Mutations in a nanobody designed against a (2Fe-2S)-binding protein

The target is a (2Fe-2S)-binding protein from Actinomycetota: MAEDDPVTCALDVNGRAETVSVPPRRTLADALRDHGLTGTRLGCEHGVCGACTVLMDGRPVRSCLALAVQAEGSRIETIEGDAPELGALRQAFDTGGALQCGFCTPGFLMLAAGLLRDEPGASPERVREVISSNLCRCTGGVPIVNAVLAAQRELAARPSTGSAS

The starting nanobody, numbered sequentially along its chain, is: QVQLQESGGGLVQAGGSLRLSCAASGQTSSIVLMGWFRQAPGKEREFVALINWIRGRTYYADSVQGRFTISRDNAETTVYLQMNSLKPEDTAVYYCAAVVETGRGVPENEEYWGQGTQVTVSS

The predicted pose of the binder on its target:
């Protein structure tokens, strides 16, 4: 199939500005990979849980379904970035044994990072709602929800490194 | 859940102008992109112009750059294509397209298409 004429699209990925030339229907995931931004995984091969989940201006989107032109002007954060929520989340998932669905884990981590940034005091019911309503049903959700709640407590309890009395 | 209705097509002489309209209805608050594609007889559908609905950034195919202008009316969720300096090569069925984010947490994109409007440019 012939592809459409490319357009120029300026992306901000994990704080790095990237200019790409892509057909207008190119997915965000494919655009990042084609430009050598290999941190974005093509987890869409596993369906709905999406290793390709990224944050677009702090909200989760599936980069394998989102278009690159849709992302222009936004800040994109990926699983390979250093979002402050990701450290606590990775540790809690590892400690809590929530890594058994390895194909789904990156999507849950990014979704949870977005939730905890937007709603740092989210109730357990709210966490359960977000994890349940936006994720594939192939995983047992209880360990994942518990890991997110543990990361939430960890983030809420952290003093800043500059808060010495 | 989104319906697209094109209008404004017709017959025009080369060098003339037309303005296409595409009104979206339904669950339009989740539209993230709108734009225009075209299909000439015997050819594949090709990109013409897009507008990022959230940020207003516009994009054009090389063949129409400088001659066509895409614009929007947010209040009526309508996209326009002003086509100037029309050439016989612009003859095609023009389709309106929209991309909609669906879902409550991790959105999924869905594409919607209009039925098309004929533009014929005579020499």
């Amino acid at each position: 199939m012939a592809e459409d004429d490319p357009v120029t699209c300026a992306l901000d990925v994990n704080g790095r500005a990237e200019t790409v030339s892509v057909p207008p229907r190119r997915t965000l995931a494919d655009a990042l990979r084609d430009h050598g931004l290999t941190g974005t995984r093509l987890g869409c091969e596993h369906g709905v849980c999406g290793a390709c989940t990224v944050l677009m201006d702090g909200r989760p989107v599936r980069s394998c379904l989102a278009l690159a032109v849709q992302a222009e002007g936004s800040r994109i954060e990926t699983i390979e970035g250093d979002a402050p929520e990701l450290g606590a989340l990775r540790q809690a998932f590892d400690t809590g044994g929530a890594l058994q669905c390895g194909f789904c884990t990156p999507g849950f981590l990014m979704l949870a990072a977005g939730l905890l940034r937007d709603e740092p005091g989210a109730s357990p019911e709210r966490v359960r709602e977000v994890i349940s309503s936006n994720l594939c049903r192939c995983t047992g959700g209880v360990p994942i929800v518990n890991a997110v709640l543990a990361a939430q407590r960890e983030l809420a309890a952290r003093p800043s490194t500059g808060s010495a009395s | 859940q989104v319906q697209l209705q094109e209008s404004g097509g017709g017959l025009v002489q080369a060098g003339g102008s037309l303005r296409l309209s595409c009104a979206a209805s339904g669950q339009t608050s989740s539209i993230v992109l709108m734009g225009w594609f075209r299909q000439a007889p015997g050819k594949e559908r090709e990109f013409v112009a897009l507008i990022n609905w959230i940020r207003g950034r516009t994009y054009y195919a090389d063949s129409v750059q400088g001659r066509f202008t895409i614009s929007r009316d947010n209040a009526e969720t309508t996209v326009y294509l002003q086509m100037n300096s029309l050439k016989p090569e612009d003859t095609a069925v023009y389709y309106c397209a929209a991309v909609v984010e669906t879902g409550r947490g991790v959105p999924e994109n869905e594409e919607y298409w209009g039925q098309g409007t004929q533009v014929t440019v005579s020499s």

All structures and changes in binding described here come from computation, not measurement.

The first design carries Val32Asp in CDR1, where the valine rests against the target's Gln70. Relative to the starting nanobody, which serves as the initial reference, the mutation is computed to be strongly unfavorable. No reliable binding pose emerges, possibly because a charged carboxylate is costly to shield from water here.

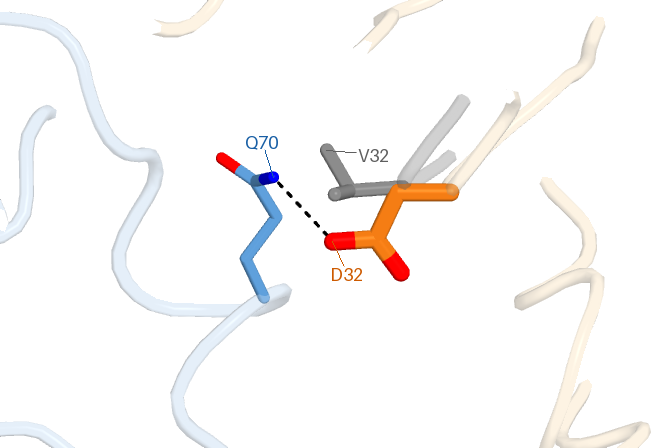
Val32Asp beside target Gln70, with the old side chain in gray, the new one in orange and the target in blue. Each close-up shows one of several predicted models, with close polar atoms joined by dashes; the text follows the consensus of the predictions, so the two can differ.

Leu50Ile alters a CDR2 residue that only grazes target Pro24 and Val69. The computed effect is highly unfavorable, and the binding mode becomes uncertain. Such light contacts do not explain the result, although leucine's shape may help support neighboring binder residues.

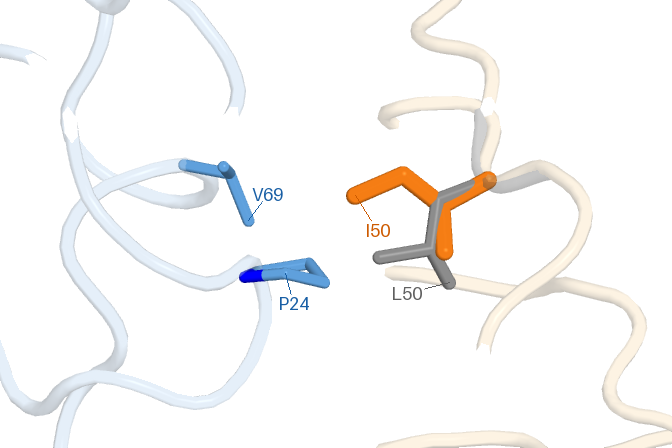
Leu50Ile, overlaid on the reference pose, with target Pro24 and Val69.

Leu33Phe + Leu50Thr + Val99Asp changes position 50 together with CDR1 Leu33, which lies against target Leu67, Val69 and Gln70, and CDR3 Val99, which brushes Leu67. This combination is computed to be very unfavorable and yields no dependable complex. Added bulk, polarity or charge could each disturb this largely nonpolar patch, but their effects cannot be separated.

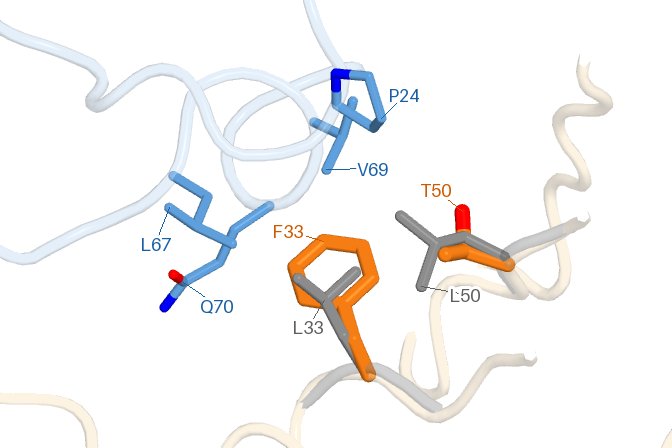
Leu33Phe and Leu50Thr, overlaid on the reference pose, with target Pro24, Leu67, Val69 and Gln70.

Arg55Lys replaces a CDR2 arginine that forms a salt bridge with target Asp57, lies against Gly73, and hydrogen-bonds to Ser74 and the Gly73 backbone. The mutation is computed to be about neutral, and the reference is unchanged. Lysine keeps the interactions with Gly73 but loses those with Asp57 and Ser74, suggesting that the latter are dispensable.

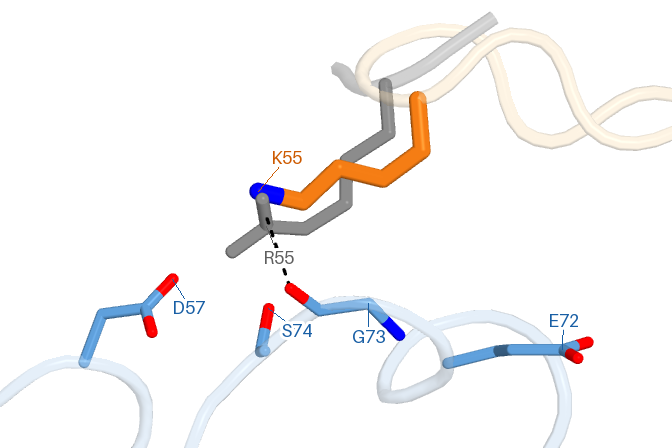
Arg55Lys with target Asp57, Glu72, Gly73 and Ser74.

In CDR2, Asn52Tyr replaces an amide that hydrogen-bonds to the backbone of target Val69 and Gln70. The design is computed to be strongly unfavorable, with no well-defined pose. A large ring probably cannot reproduce the short, polar approach that asparagine makes to the main chain.

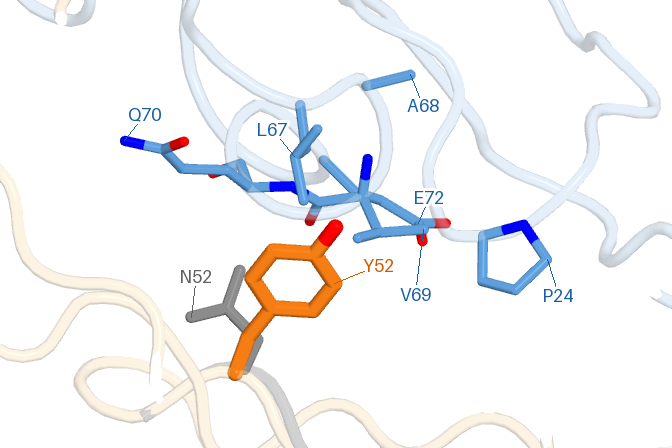
Asn52Tyr, overlaid on the reference pose, with target Pro24, Leu67, Ala68, Val69, Gln70 and Glu72.

Arg57Lys changes a CDR2 arginine that lies against target Glu72, forms a salt bridge with it and hydrogen-bonds to the Thr8 backbone. This mutation is computed to be favorable, and the design becomes the reference. Lysine preserves the packing and charge pairing with Glu72 while giving up the bond to Thr8. The contacts do not account for the gain, but they suggest that Glu72 is the more important partner.

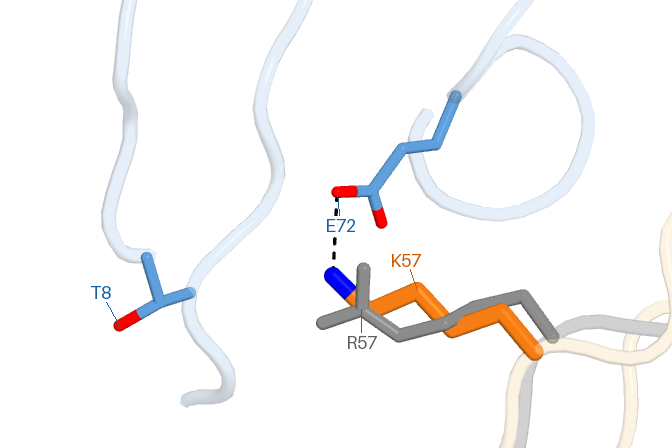
Arg57Lys with target Thr8 and Glu72.

Leu33Gln substitutes an amide for the leucine that meets target Leu67, Val69 and Gln70. The result is computed to be highly unfavorable, and the nanobody cannot be placed reliably. Glutamine is similar in size but polar, so this site probably needs nonpolar surface against the target's leucine and valine.

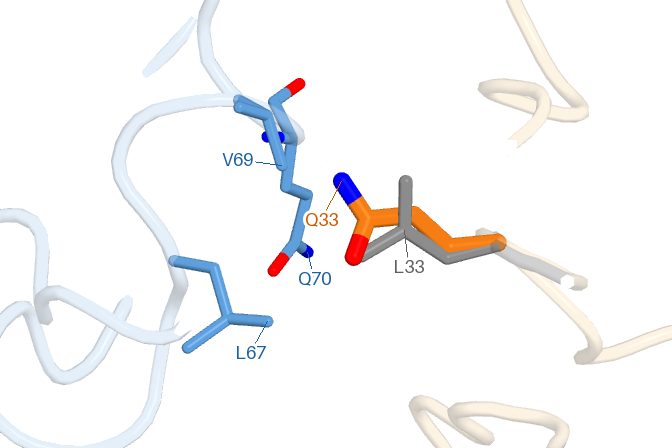
Leu33Gln, overlaid on the reference pose, with target Leu67, Val69 and Gln70.

Tyr59His alters a CDR2 tyrosine that touches target Val7, Val69 and Glu72 and hydrogen-bonds to Glu72 and the Val69 backbone. The computed change is unfavorable. Histidine retains the Val7 contact and the bond to Glu72, but loses Val69 and the packing against Glu72; the binder's Lys57 also loses its salt bridge. The smaller ring seems unable to span the site.

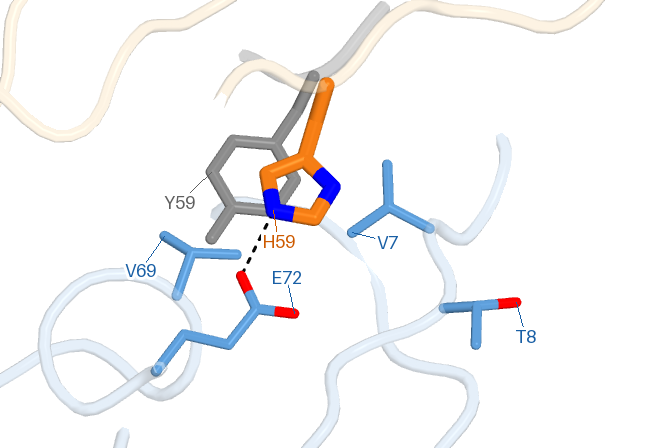
Tyr59His with target Val7, Thr8, Val69 and Glu72.

Arg55Leu removes the charge from the residue that engages target Asp57, Gly73 and Ser74. It is computed to be unfavorable. Leucine rests against Glu72 and Gly73 without hydrogen bonding, while the binder's Lys57 gains a bond to the Thr8 backbone and its Tyr59 stops packing against Glu72. Since lysine is tolerated here, the positive charge or the bond to the Gly73 backbone is probably what matters.

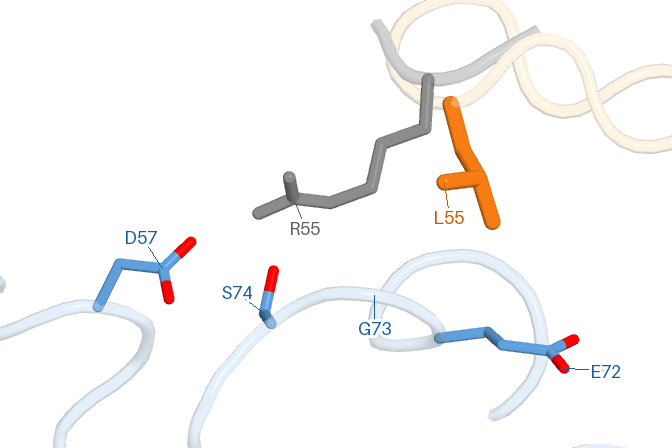
Arg55Leu with target Asp57, Glu72, Gly73 and Ser74.

Asn52Leu puts a nonpolar side chain of similar size in place of the asparagine bonded to the backbone of target Val69 and Gln70. The computed outcome is very unfavorable. Leucine makes only glancing contact with Val69. The binder's Leu33 also loses Val69 and Gln70, and its Tyr59 no longer lies against Glu72. Together with the tyrosine variant, this suggests that the asparagine's hydrogen bonds seat the surrounding interface.

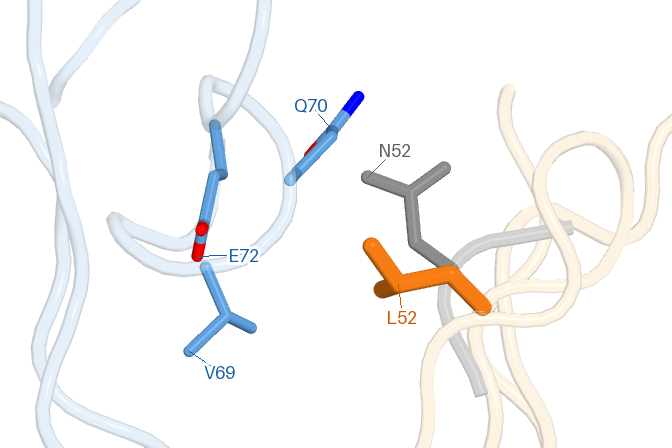
Asn52Leu with target Val69, Gln70 and Glu72.

In CDR3, Asn109Leu replaces a residue that touches target Leu65 and hydrogen-bonds to its backbone and to Gln70. The mutation is computed to be strongly unfavorable. Leucine spreads across Leu65, Ala66 and Leu67, but the hydrogen bonds disappear, as does the contact between the binder's Glu108 and Leu65. Broader nonpolar contact apparently cannot compensate for leaving the target's polar groups unpaired.

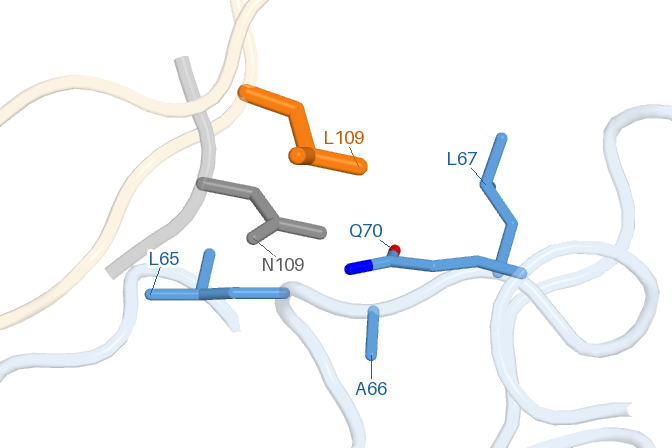
Asn109Leu with target Leu65, Ala66, Leu67 and Gln70.

Tyr59Ile removes the ring and hydroxyl that engage target Val7, Val69 and Glu72. The effect is computed to be highly unfavorable, and no credible pose remains. Histidine is less damaging at this position, which suggests that a flat ring capable of hydrogen bonding matters more than hydrophobicity alone.

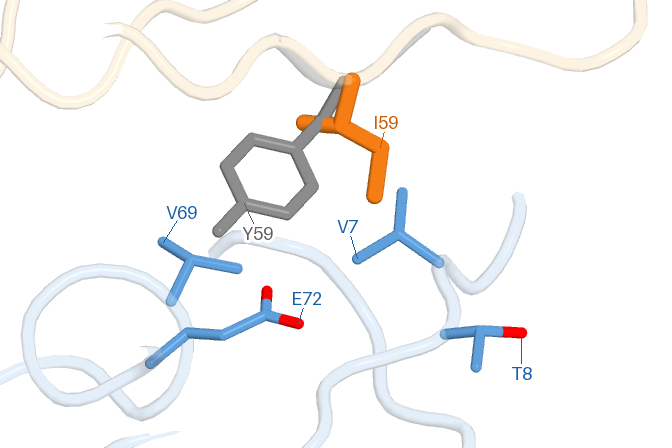
Tyr59Ile, overlaid on the reference pose, with target Val7, Thr8, Val69 and Glu72.

Leu50Gln introduces a polar group where leucine lightly touches target Pro24 and Val69. This design is computed to be very unfavorable, leaving the binding geometry unresolved. Because nonpolar isoleucine also fares poorly, polarity is unlikely to be the whole explanation, and the position may depend on leucine's particular shape.

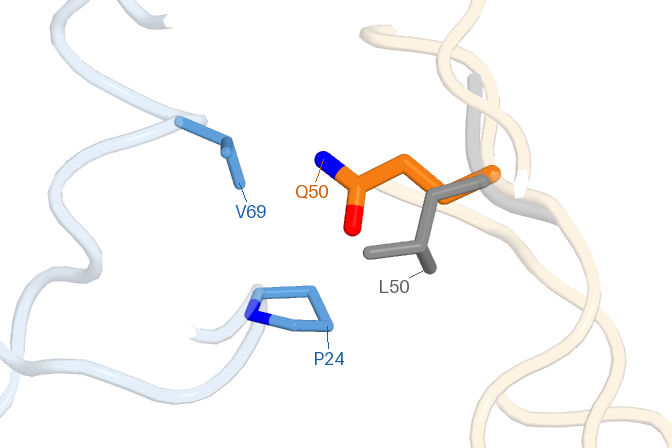
Leu50Gln, overlaid on the reference pose, with target Pro24 and Val69.

Gly105Pro changes a CDR3 glycine that has no persistent contact with the target. The mutation is computed to be favorable and joins Arg57Lys in the reference. Proline settles against Val130 and Ser133 on a target helix. The added contact may explain the gain, and the ring may also stiffen the loop in a suitable conformation.

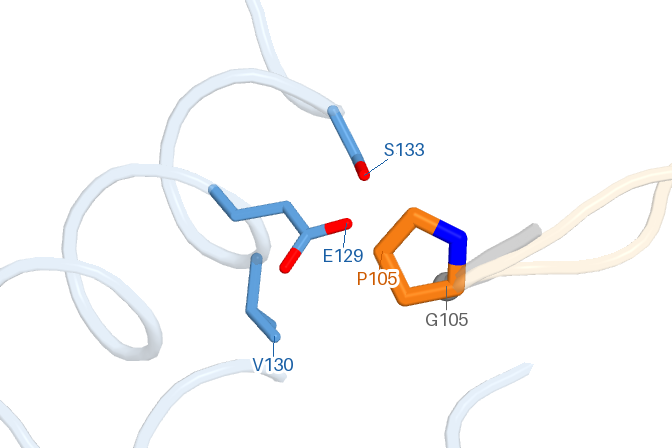
Gly105Pro with target Glu129, Val130 and Ser133.

Leu33Val + Tyr59Leu + Asn109Trp alters the leucine against target Leu67, Val69 and Gln70, the tyrosine spanning Val7, Val69 and Glu72, and the asparagine bonded to Leu65 and Gln70. Together they are computed to be strongly unfavorable, with no trustworthy pose. Each position is sensitive to other single mutations, so all may contribute, but none can be singled out.

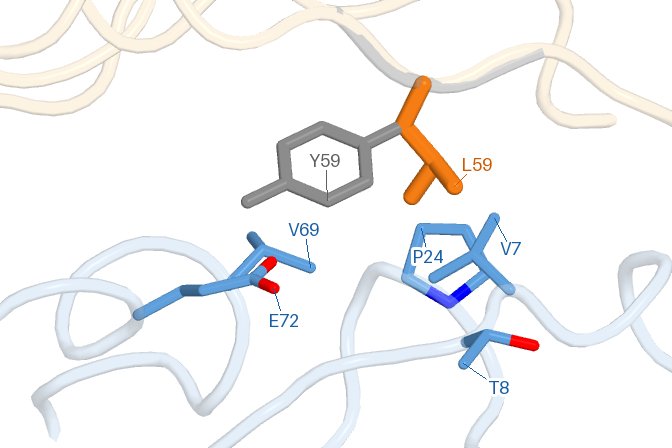
Tyr59Leu, overlaid on the reference pose, with target Val7, Thr8, Pro24, Val69 and Glu72.

Ser30Gly + Arg104Glu + Glu111Met changes one CDR1 residue and two CDR3 residues, none in steady contact with the target. The set is computed to be favorable, and all three mutations enter the reference. Met111 now lies against target Arg25, Gly30 and Glu104 still make no lasting contact, and the binder's Glu108 loses its packing against Leu65. Methionine's flexible, nonpolar chain may suit the hydrocarbon portion of the arginine, but the gain can be assigned only to the set.

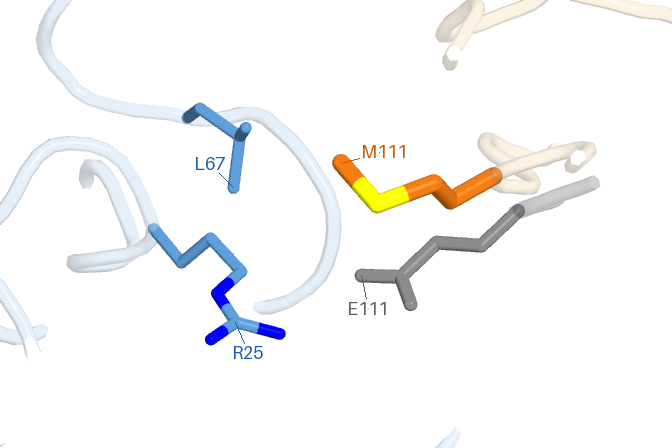
Glu111Met with target Arg25 and Leu67.

Lys57Glu + Glu101Met + Glu108Gly alters the lysine paired with target Glu72 and two CDR3 glutamates. Glu101 forms a salt bridge with target Arg59 and a hydrogen bond with Gln70, whereas Glu108 only skims His46, Gly47 and Leu65. The combination is computed to be highly unfavorable, and no stable placement is found. Repulsion from Glu72 and loss of the pairing with Arg59 are plausible causes, though neither is tested alone.

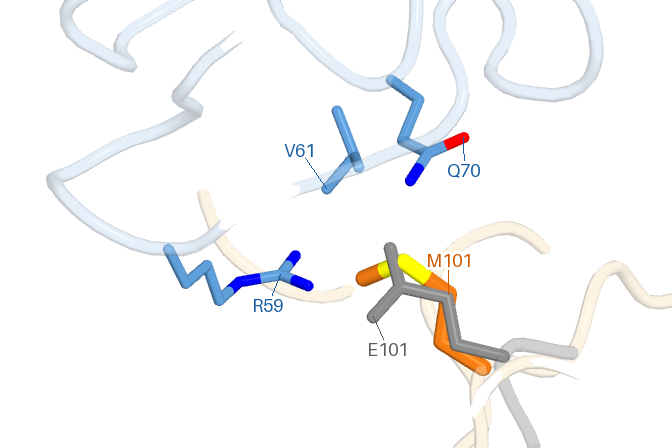
Glu101Met, overlaid on the reference pose, with target Arg59, Val61 and Gln70.

Pro105Lys replaces the proline that, in the current reference, rests on target Val130. It is computed to be unfavorable. Lysine instead contacts Glu129 and Ser133 and hydrogen-bonds to Ser132 and the Glu129 backbone. Elsewhere in the binder, Glu108 regains Leu65, but Asn52 loses its bond to Val69 and Met111 leaves Arg25. As with glycine, the lack of a rigid ring against Val130 may be the drawback, and the new polar contacts seem not to offset it.

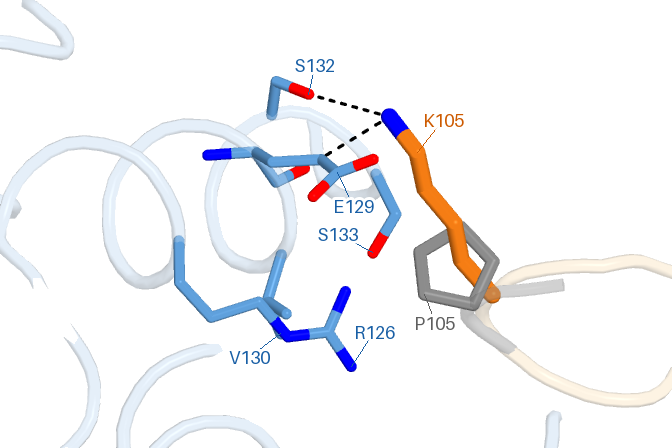
Pro105Lys with target Arg126, Glu129, Val130, Ser132 and Ser133.

The best design overall carries Ser30Gly + Arg57Lys + Arg104Glu + Gly105Pro + Glu111Met. It is computed to be far more favorable than the starting nanobody, and its interface is predicted with confidence. Its sequence is: QVQLQESGGGLVQAGGSLRLSCAASGQTSGIVLMGWFRQAPGKEREFVALINWIRGKTYYADSVQGRFTISRDNAETTVYLQMNSLKPEDTAVYYCAAVVETGEPVPENEMYWGQGTQVTVSS

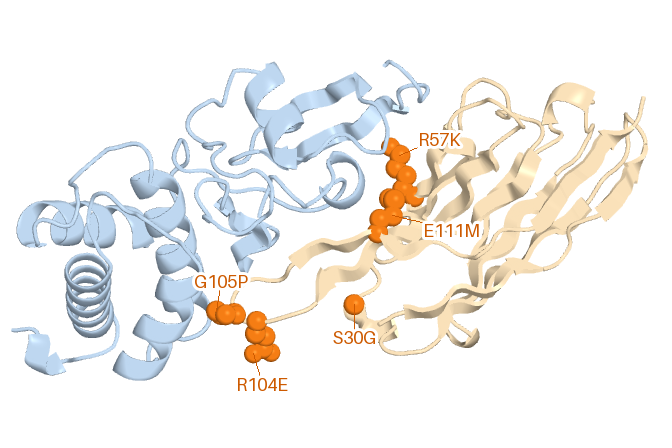
The final complex, with the target in pale blue, the binder in pale orange and side chains that differ from the start as orange spheres.

The predictions favor a binder that covers the target's Leu65 to Glu72 stretch with a precise mix of nonpolar contact and hydrogen bonding. On the nanobody, this means valine at 32, leucine at 33 and 50, short amides at 52 and 109 to meet the target's backbone, and tyrosine at 59 to span Val7, Val69 and Glu72. Binder Phe37, Phe47 and Val106 also contact the target in the model, but remain untested.

Around this core, the predictions favor lysine at 57 opposite target Glu72, arginine or lysine at 55 near Gly73, and proline at 105 against Val130. Glutamate at 101 opposite Arg59 and methionine at 111 against Arg25 also appear suitable, though the evidence comes only from combined mutations. The predictions argue against adding charge or polarity at 32, 33 or 50, reshaping Leu50 even conservatively, and exchanging the hydrogen-bonding residues at 52, 55, 59 or 109 for nonpolar ones.